# Designing a minibinder against a ParB/Sulfiredoxin domain

A tryptophan on a target helix marks this site, surrounded by arginines, lysines and nonpolar loop residues. The target is a ParB/Sulfiredoxin domain-containing protein from Gammaproteobacteria, possibly just one domain of it, and the binder is a 71-residue miniprotein. Nothing here is measured in a laboratory: every structure is predicted, and every effect is judged from the computed interface.

Target sequence: MSPQDLKPNEEVIPERVEWLQQKVLHEQIWRVPITVDRLSGSIMDGHHRHLVACRLGLAKVPCILLDYDEVEFISTHPSRALTPKCVIEHAQAGQRLPAKSTRHQFVRPLPNCNISLKLLIDNSYQLDYHALRI

Starting binder: GSKLVEVKGVKFRLERDKKGNYHLTVVIGGEEMEYFVDSEEELEEAVRTVAQNADKWSDEELINALTNRYL

Predicted starting complex, target first:
């Protein structure tokens, strides 16, 4: 997916973004796909990765499309019991929750993709994770 | 200073840098990974993940779980 198709809903930690950007540039590999709500484009996990992709000007970013009924959603907001609906509404409105307001857990670990950064810069490549689309 | 933990053959090292940020190093099956984390509680969460799942997940699955959480 293009980074512009994803809708953030949570603030990022700036020092973590800087660290992650340097790591990605040094390794030249994108290791972890961003998890995204299929219908809304709202980010589940990967807000820091998303901002790095935008800063690097990537044409595409690896994503896993999920529905919230496939995911254990945990509100970690200090004063509110958030729901997936609230999170999606923030994403659709261009609003951001405080950093670390949500956590998502999966029954089994999602696979790393380990894609060369060169493929994400060059829009001529297709990225298809059949196992990750289920 | 650093904090060192070992569970189920997995080694963890939590270090604080000059700016006060935390870095978590994890060694699984000879692979070393470094993550930026924002609190000592992240070490506790990482240790719990390994303790609960190391007997039923492969090293690759453990690596994927930690990488998915911290990257």
């Amino acid at each position: 997916m293009s980074p512009q198709d994803l809708k953030p809903n949570e603030e990022v930690i700036p020092e973590r973004v800087e660290w992650l950007q340097q790591k990605v540039l040094h390794e030249q590999i994108w290791r972890v796909p961003i998890t995204v709500d299929r219908l809304s484009g709202s980010i589940m996990d990967g807000h820091h990765r998303h901002l790095v992709a935008c800063r690097l000007g990537l044409a595409k970013v690896p994503c896993i499309l999920l529905d919230y009924d496939e995911v254990e959603f945990i509100s970690t907001h200090p004063s509110r019991a958030l729901t997936p609906k609230c999170v999606i509404e923030h994403a659709q409105a261009g609003q951001r929750l405080p950093a670390k307001s949500t956590r998502h857990q999966f029954v089994r670990p999602l696979p790393n993709c380990n894609i060369s950064l060169k493929l994400l810069i060059d829009n001529s490549y297709q990225l298809d994770y059949h196992a990750l689309r289920i | 200073g650093s904090k060192l933990v070992e569970v189920k053959g997995v080694k963890f090292r939590l270090e604080r840098d000059k700016k006060g940020n935390y870095h978590l190093t994890v060694v699984i099956g000879g692979e070393e990974m470094e993550y930026f984390v924002d609190s000592e509680e992240e070490l506790e969460e990482a240790v719990r993940t390994v303790a609960q799942n190391a007997d039923k997940w492969s090293d690759e699955e453990l690596i994927n779980a930690l990488t998915n959480r911290y990257l």

That tryptophan is W19. Initially, the binder's F36 and C-terminal L71 lie against it, while binder acids pair with the target's K100, R103 and R108. All mutations are in the binder, and each mutant is compared with the parent sequence, the best design so far.

## E42Q + L71V

What happens when a helix 1 acid turns neutral and the terminal leucine shrinks?

Result: Computed binding goes down. Q42 loses the salt bridge to the target's K100. L71 nestles among target residues W19, L20, K23, R31 and V32, but the shorter valine reaches only V32. Either loss could be responsible.

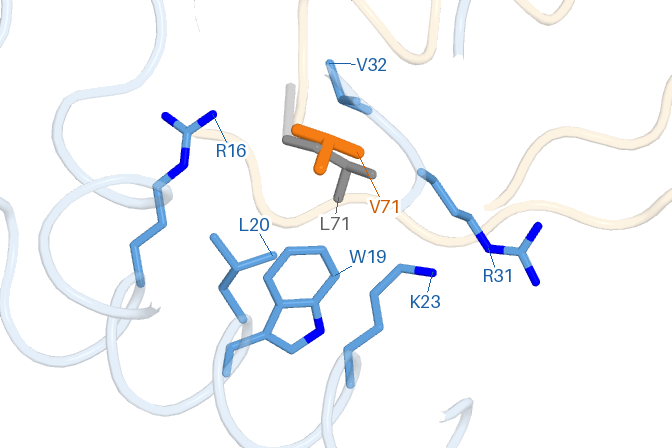
L71V near target W19, L20 and V32, with the old side chain gray, the new one orange and target residues blue. These views use one predicted model apiece and draw its polar contacts as dashes; the discussion ignores those that don't recur across predictions.

## F36A + E45V

How does the binder respond to alanine in strand 4 and valine in helix 1?

Result: The pair is predicted to be deleterious. F36 covers the target's E15, R16 and W19, and E45 pairs with target R103. Removing the ring and the charge plausibly undermines both patches, but the mutant's placement is too uncertain to assign new contacts.

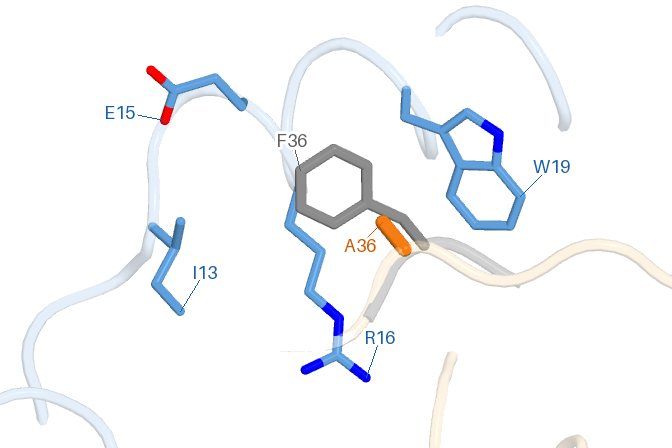
F36A with target I13, E15, R16 and W19.

## N21V + E34F

Do strands 3 and 4 benefit from more hydrophobic side chains?

Result: Computed binding falls sharply. N21 only grazes target E15, and E34 only grazes target W19 and K23. Such light contacts do not explain the fall, and the mutant cannot be positioned reliably.

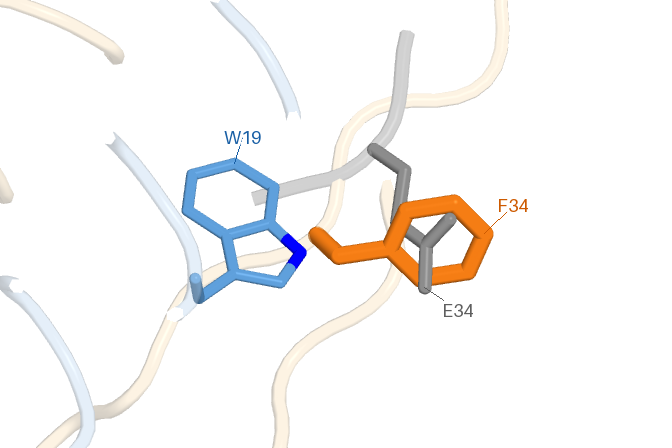
E34F beside target W19.

## E34V + Y35E

What if the acid on strand 4 moves along by one position?

Result: This is predicted to be deleterious. Both original residues are marginal to the interface. Now V34 hydrogen-bonds to target K23 through its backbone, and E35 forms a salt bridge with it. However, L71 loses the target's K23 and R31, and T67 loses target V32, which may outweigh the gains.

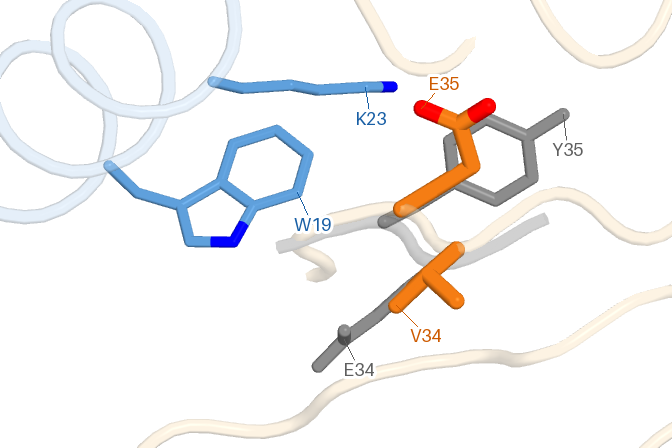
E34V + Y35E with target W19 and K23.

## N21S + E61H

What do serine in strand 3 and histidine in helix 2 change?

Result: The pair is predicted to be neutral, and the parent sequence stays. S21 skims target E15 as asparagine does. H61 gives up the salt bridge to target R108, and E42 loses target K100. New links from D38 to target R16 and from N68 to target N112 may compensate.

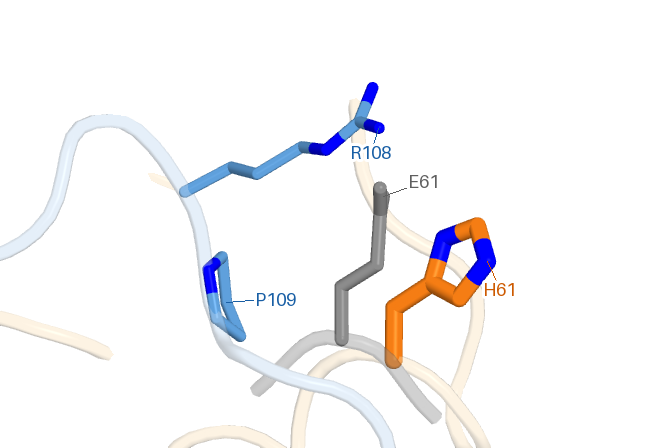
E61H near target R108 and P109.

## T67D + N68Q

How does helix 2 fare with an added acid and a longer amide?

Result: Computed binding goes up greatly, and this mutant becomes the parent sequence. D67 exchanges threonine's contact with target V32 for a hydrogen bond to target N112. Q68 gives up a hydrogen bond to the target's L110 backbone, takes over V32, and bonds to target R49 through its own backbone. The pair seems to seat the helix end better, though the credit cannot be divided.

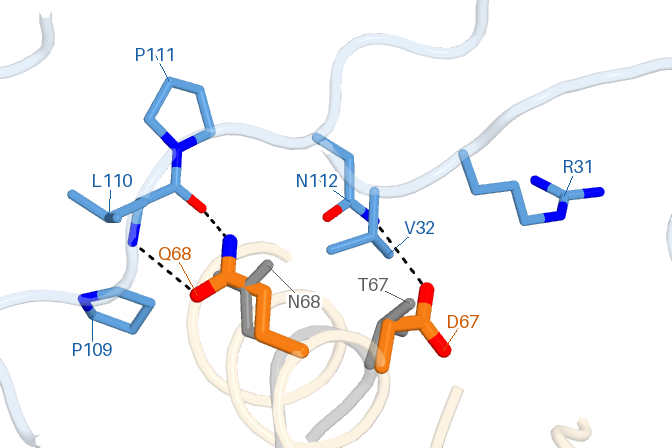
T67D + N68Q among target V32, L110 and N112.

## E34I + E61D

What follows from isoleucine in strand 4 and a shorter acid in helix 2?

Result: The mutations are predicted to be deleterious. I34 remains marginal, and D61 keeps glutamate's contacts with target R108 and P109. The binder's W57 slips off R108, but the contacts otherwise offer little explanation.

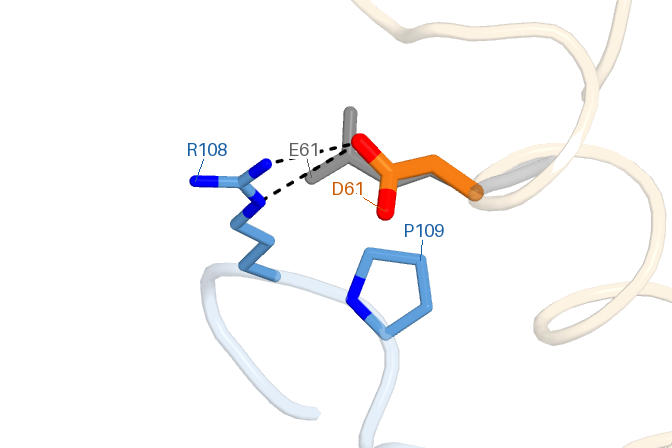
E61D with target R108 and P109.

## E6D + R69Q

The binder's R69 sits near another positive charge, target R103. What if it becomes neutral while an acid in strand 1 shortens?

Result: Computed binding goes down. Position 6 has no lasting target contact either way. Q69 removes the like-charge pairing and makes a backbone hydrogen bond to target R16, but L71 loses its own bond to R16, and E45 loses its bridge to R103. Those losses may exceed any electrostatic relief.

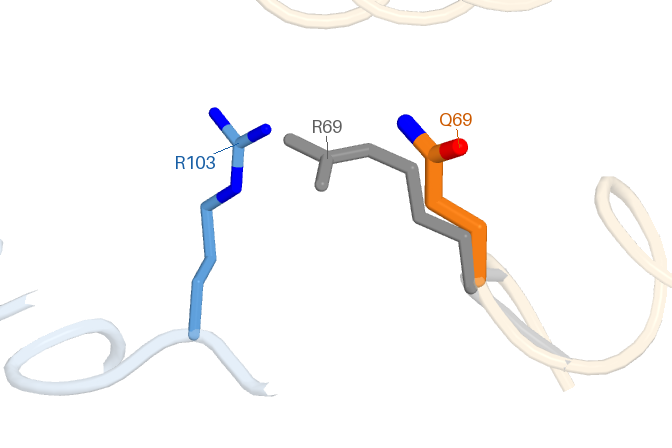
R69Q beside target R103.

## D38E + D67Y

What happens when a loop acid lengthens and a helix acid becomes aromatic?

Result: The pair is predicted to be strongly deleterious. E38 retains target I13 and K100 and adds a salt bridge to target R16. Y67 leans on target R31 and V32 instead of bonding to N112. Meanwhile Q68 loses target R49 and L71 loses target L20, suggesting that the bulky ring disturbs the binder's C-terminal end.

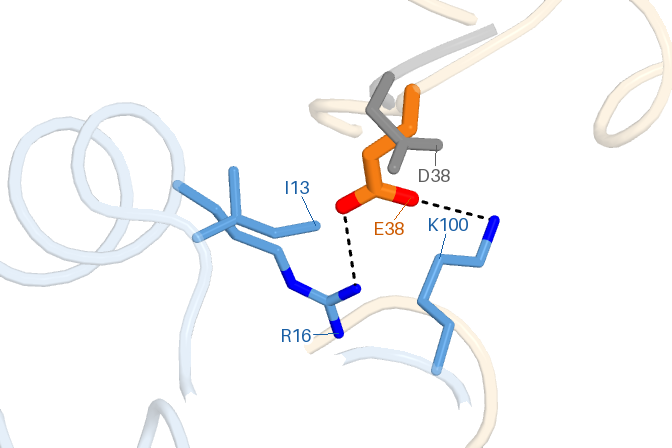
D38E with target I13, R16 and K100.

## D67S + R69K

Can serine and lysine stand in on helix 2?

Result: Computed binding declines. S67 only brushes target V32 and N112, without aspartate's hydrogen bond. K69 makes a backbone bond to target R16 but still sits near the positive target R103. The missing N112 bond is a plausible cause, though it is not tested alone.

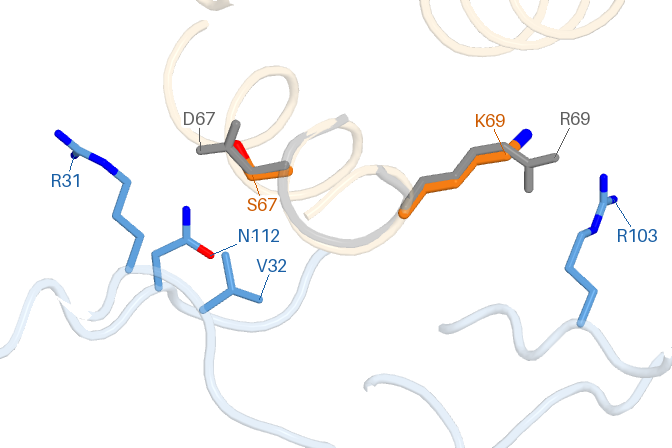
D67S + R69K near target V32, R103 and N112.

## E42W + L71Q

What about tryptophan in helix 1 and an amide at the terminus?

Result: This mutant is predicted to be deleterious. W42 trades the bridge to target K100 for contact with target R16. Q71 keeps target L20 and V32 but loses W19, K23, R31 and the backbone bonds to R16 and R49. A polar amide probably suits this greasy pocket less well than leucine.

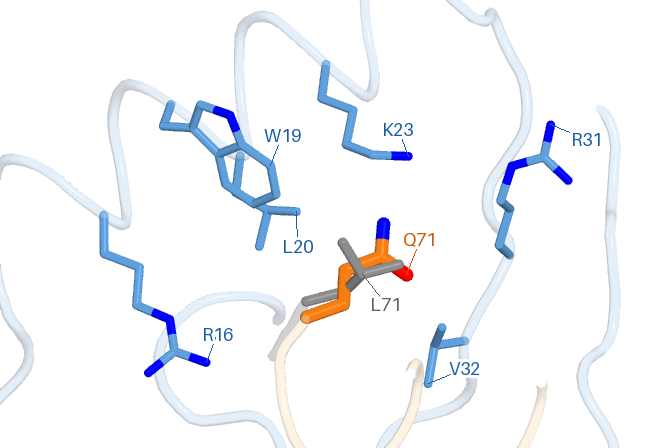
L71Q among target W19, L20, K23 and V32.

## F36Y + L71K

How does the site receive a ring hydroxyl and a terminal lysine?

Result: Computed binding drops steeply. Y36 preserves phenylalanine's contacts and adds a backbone bond to target R16. K71 keeps most of leucine's packing but brings a positive charge near target R31. Repulsion may contribute, as may the binder's D38 losing its packing against target I13 and K100.

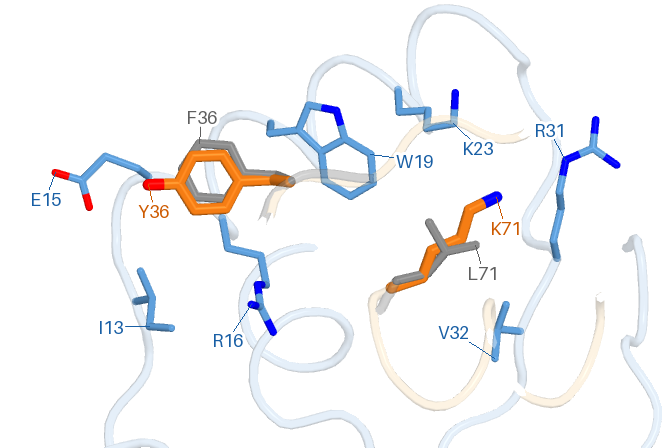
F36Y + L71K near target R16, W19 and R31.

## Q52E + Q68N

What if helix 1 gains an acid and position 68 returns to asparagine?

Result: The pair is predicted to be beneficial and is carried forward as the parent sequence. Position 52 makes no persistent target contact before or after. N68 keeps glutamine's contact with target V32 and backbone bond to R49, and adds hydrogen bonds to target D45 and R49. The shorter amide appears to fit this polar spot, though the charge of E52 could also help.

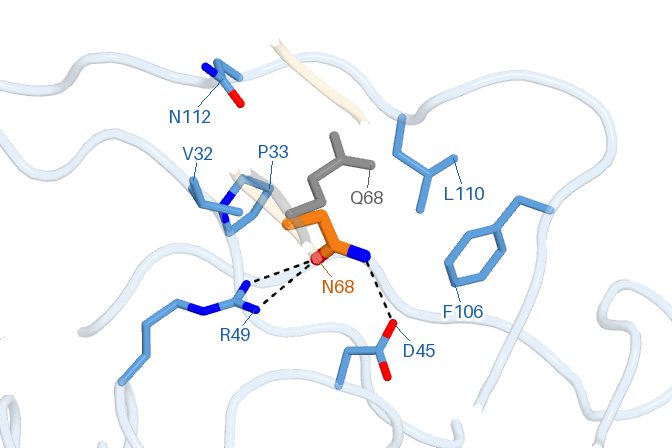
Q68N with target V32, D45 and R49.

## N21D + R69Y

What do an acid in strand 3 and a ring in helix 2 bring?

Result: Computed binding goes down. D21 loses a faint contact with target E15. Y69 rests against target R103, replacing the like-charge pairing, but the backbone bonds from positions 69 and 71 to target R16 disappear. Again, removing the apparent repulsion brings no predicted net gain.

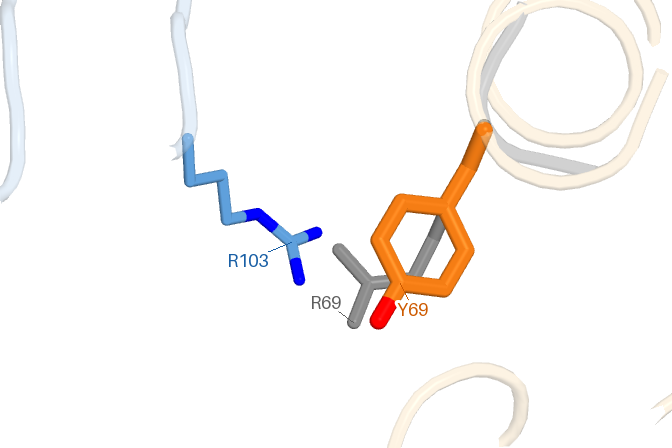
R69Y beside target R103.

## W57Y + L71P

How do a smaller loop aromatic and a terminal proline behave?

Result: They are predicted to be highly deleterious. Y57 still lies against target P109. P71 abandons leucine's pocket and backbone bonds, merely grazing target R49, and the bridges to target K100 and R103 vanish too. Proline's short, constrained ring is the likelier cause.

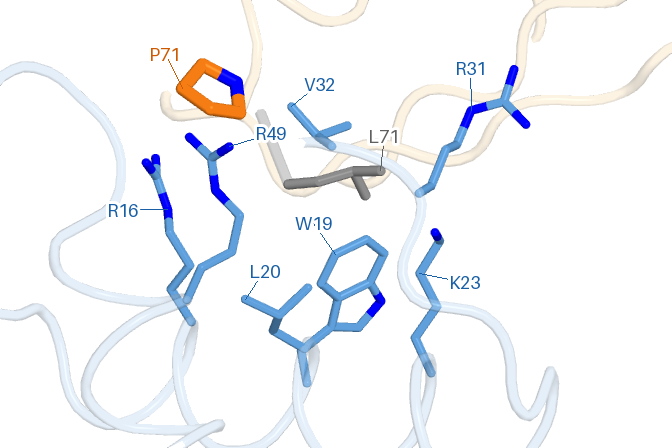
L71P with target W19, L20, V32 and R49.

## D67A + L71E

Suppose an acid leaves position 67 and another appears at the terminus. What then?

Result: Computed binding decreases. A67 cannot make the side-chain bond to target N112. E71 keeps target W19, L20 and V32 and forms a salt bridge with K23, but loses R31 and the backbone bond to R16. Complementary charge apparently does not offset the combined losses.

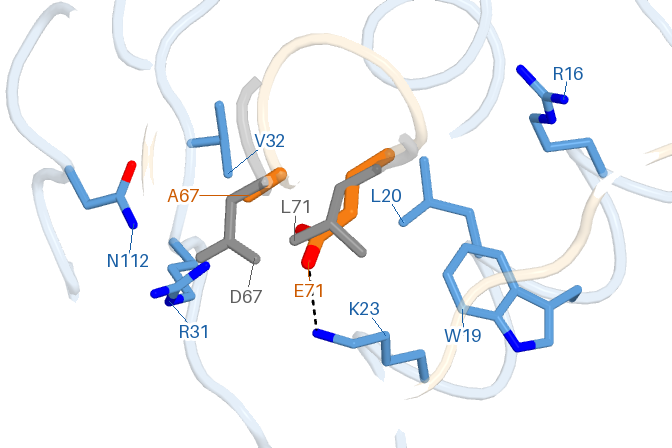
D67A + L71E near target W19, K23 and N112.

## E61R + L71Y

What happens with a charge reversal in helix 2 and an aromatic terminus?

Result: A large fall in binding is predicted. R61 faces target R108 with a like charge where glutamate forms a salt bridge. Y71 retains much of leucine's pocket but misses target W19, and the bridges to target K100 and R103 break. Repulsion and a shifted fit could both contribute.

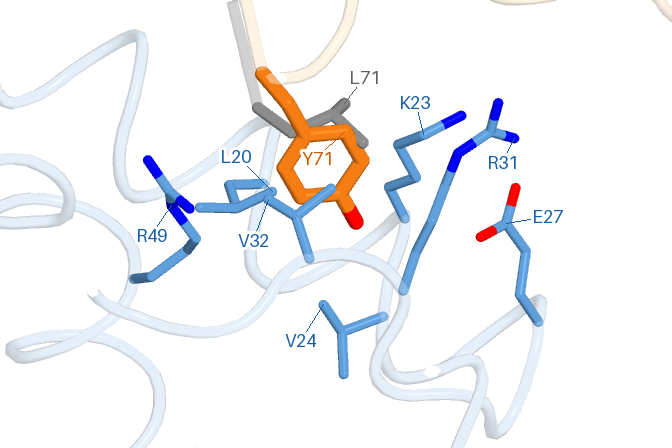
L71Y among target L20, K23, R31, V32 and R49.

## Y35L + D38Q

What comes of leucine in strand 4 and a neutral amide in the adjoining loop?

Result: The pair is predicted to be deleterious. L35, like tyrosine, hardly meets target W19. Q38 gives up aspartate's packing against target I13 and salt bridge to K100, and E45 loses target R103. Weaker charge pairing is a reasonable explanation.

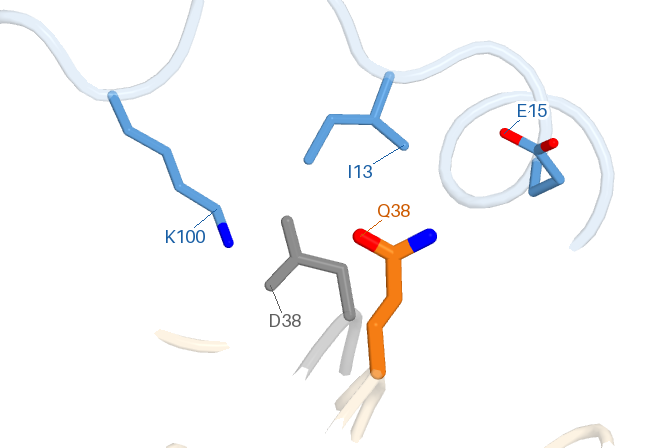
D38Q with target I13, E15 and K100.

## What this target wants from a binder

The best design is the Q52E + Q68N mutant, which differs from the start only by Q52E + T67D. Its modelled interface is confident, and its computed binding is far better than the starting binder's.

Final binder: GSKLVEVKGVKFRLERDKKGNYHLTVVIGGEEMEYFVDSEEELEEAVRTVAENADKWSDEELINALDNRYL

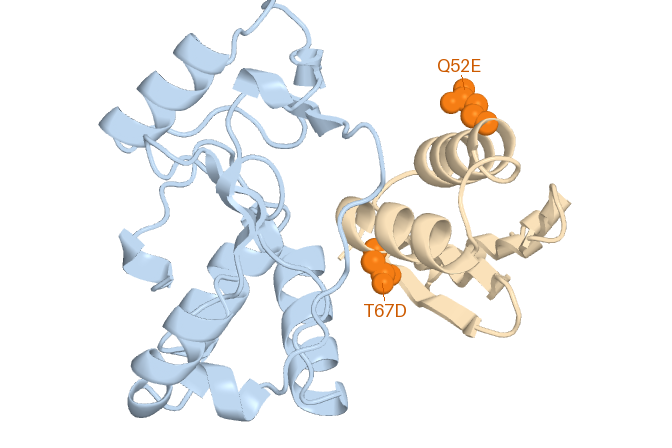
The final complex, with the target pale blue, the binder pale orange and side chains that differ from the start as orange spheres.

Because the mutations come in pairs, preferences at single positions are inferences. The predictions favor hydrophobic side chains around the target's W19: phenylalanine at binder position 36, and leucine at 71 reaching target L20, K23, R31 and V32. The binder's W57 and A65 add nonpolar contact with target P109.

They also favor short polar side chains near the end of helix 2, with D67 bonding to target N112 and N68 to target D45 and R49. Binder acids at 38, 42 and 45 complement target K100 and R103. The E61 bridge to target R108 appears more dispensable, since the mutant with histidine there is predicted to be neutral.

The predictions argue against replacing L71, whether with a smaller, polar, charged or aromatic residue, and against a bulky ring at 67 or a positive charge at 61. They also favor keeping R69 despite its like-charged neighbor, and give no support to adding salt bridges at the expense of the fit around the binder's C-terminal end.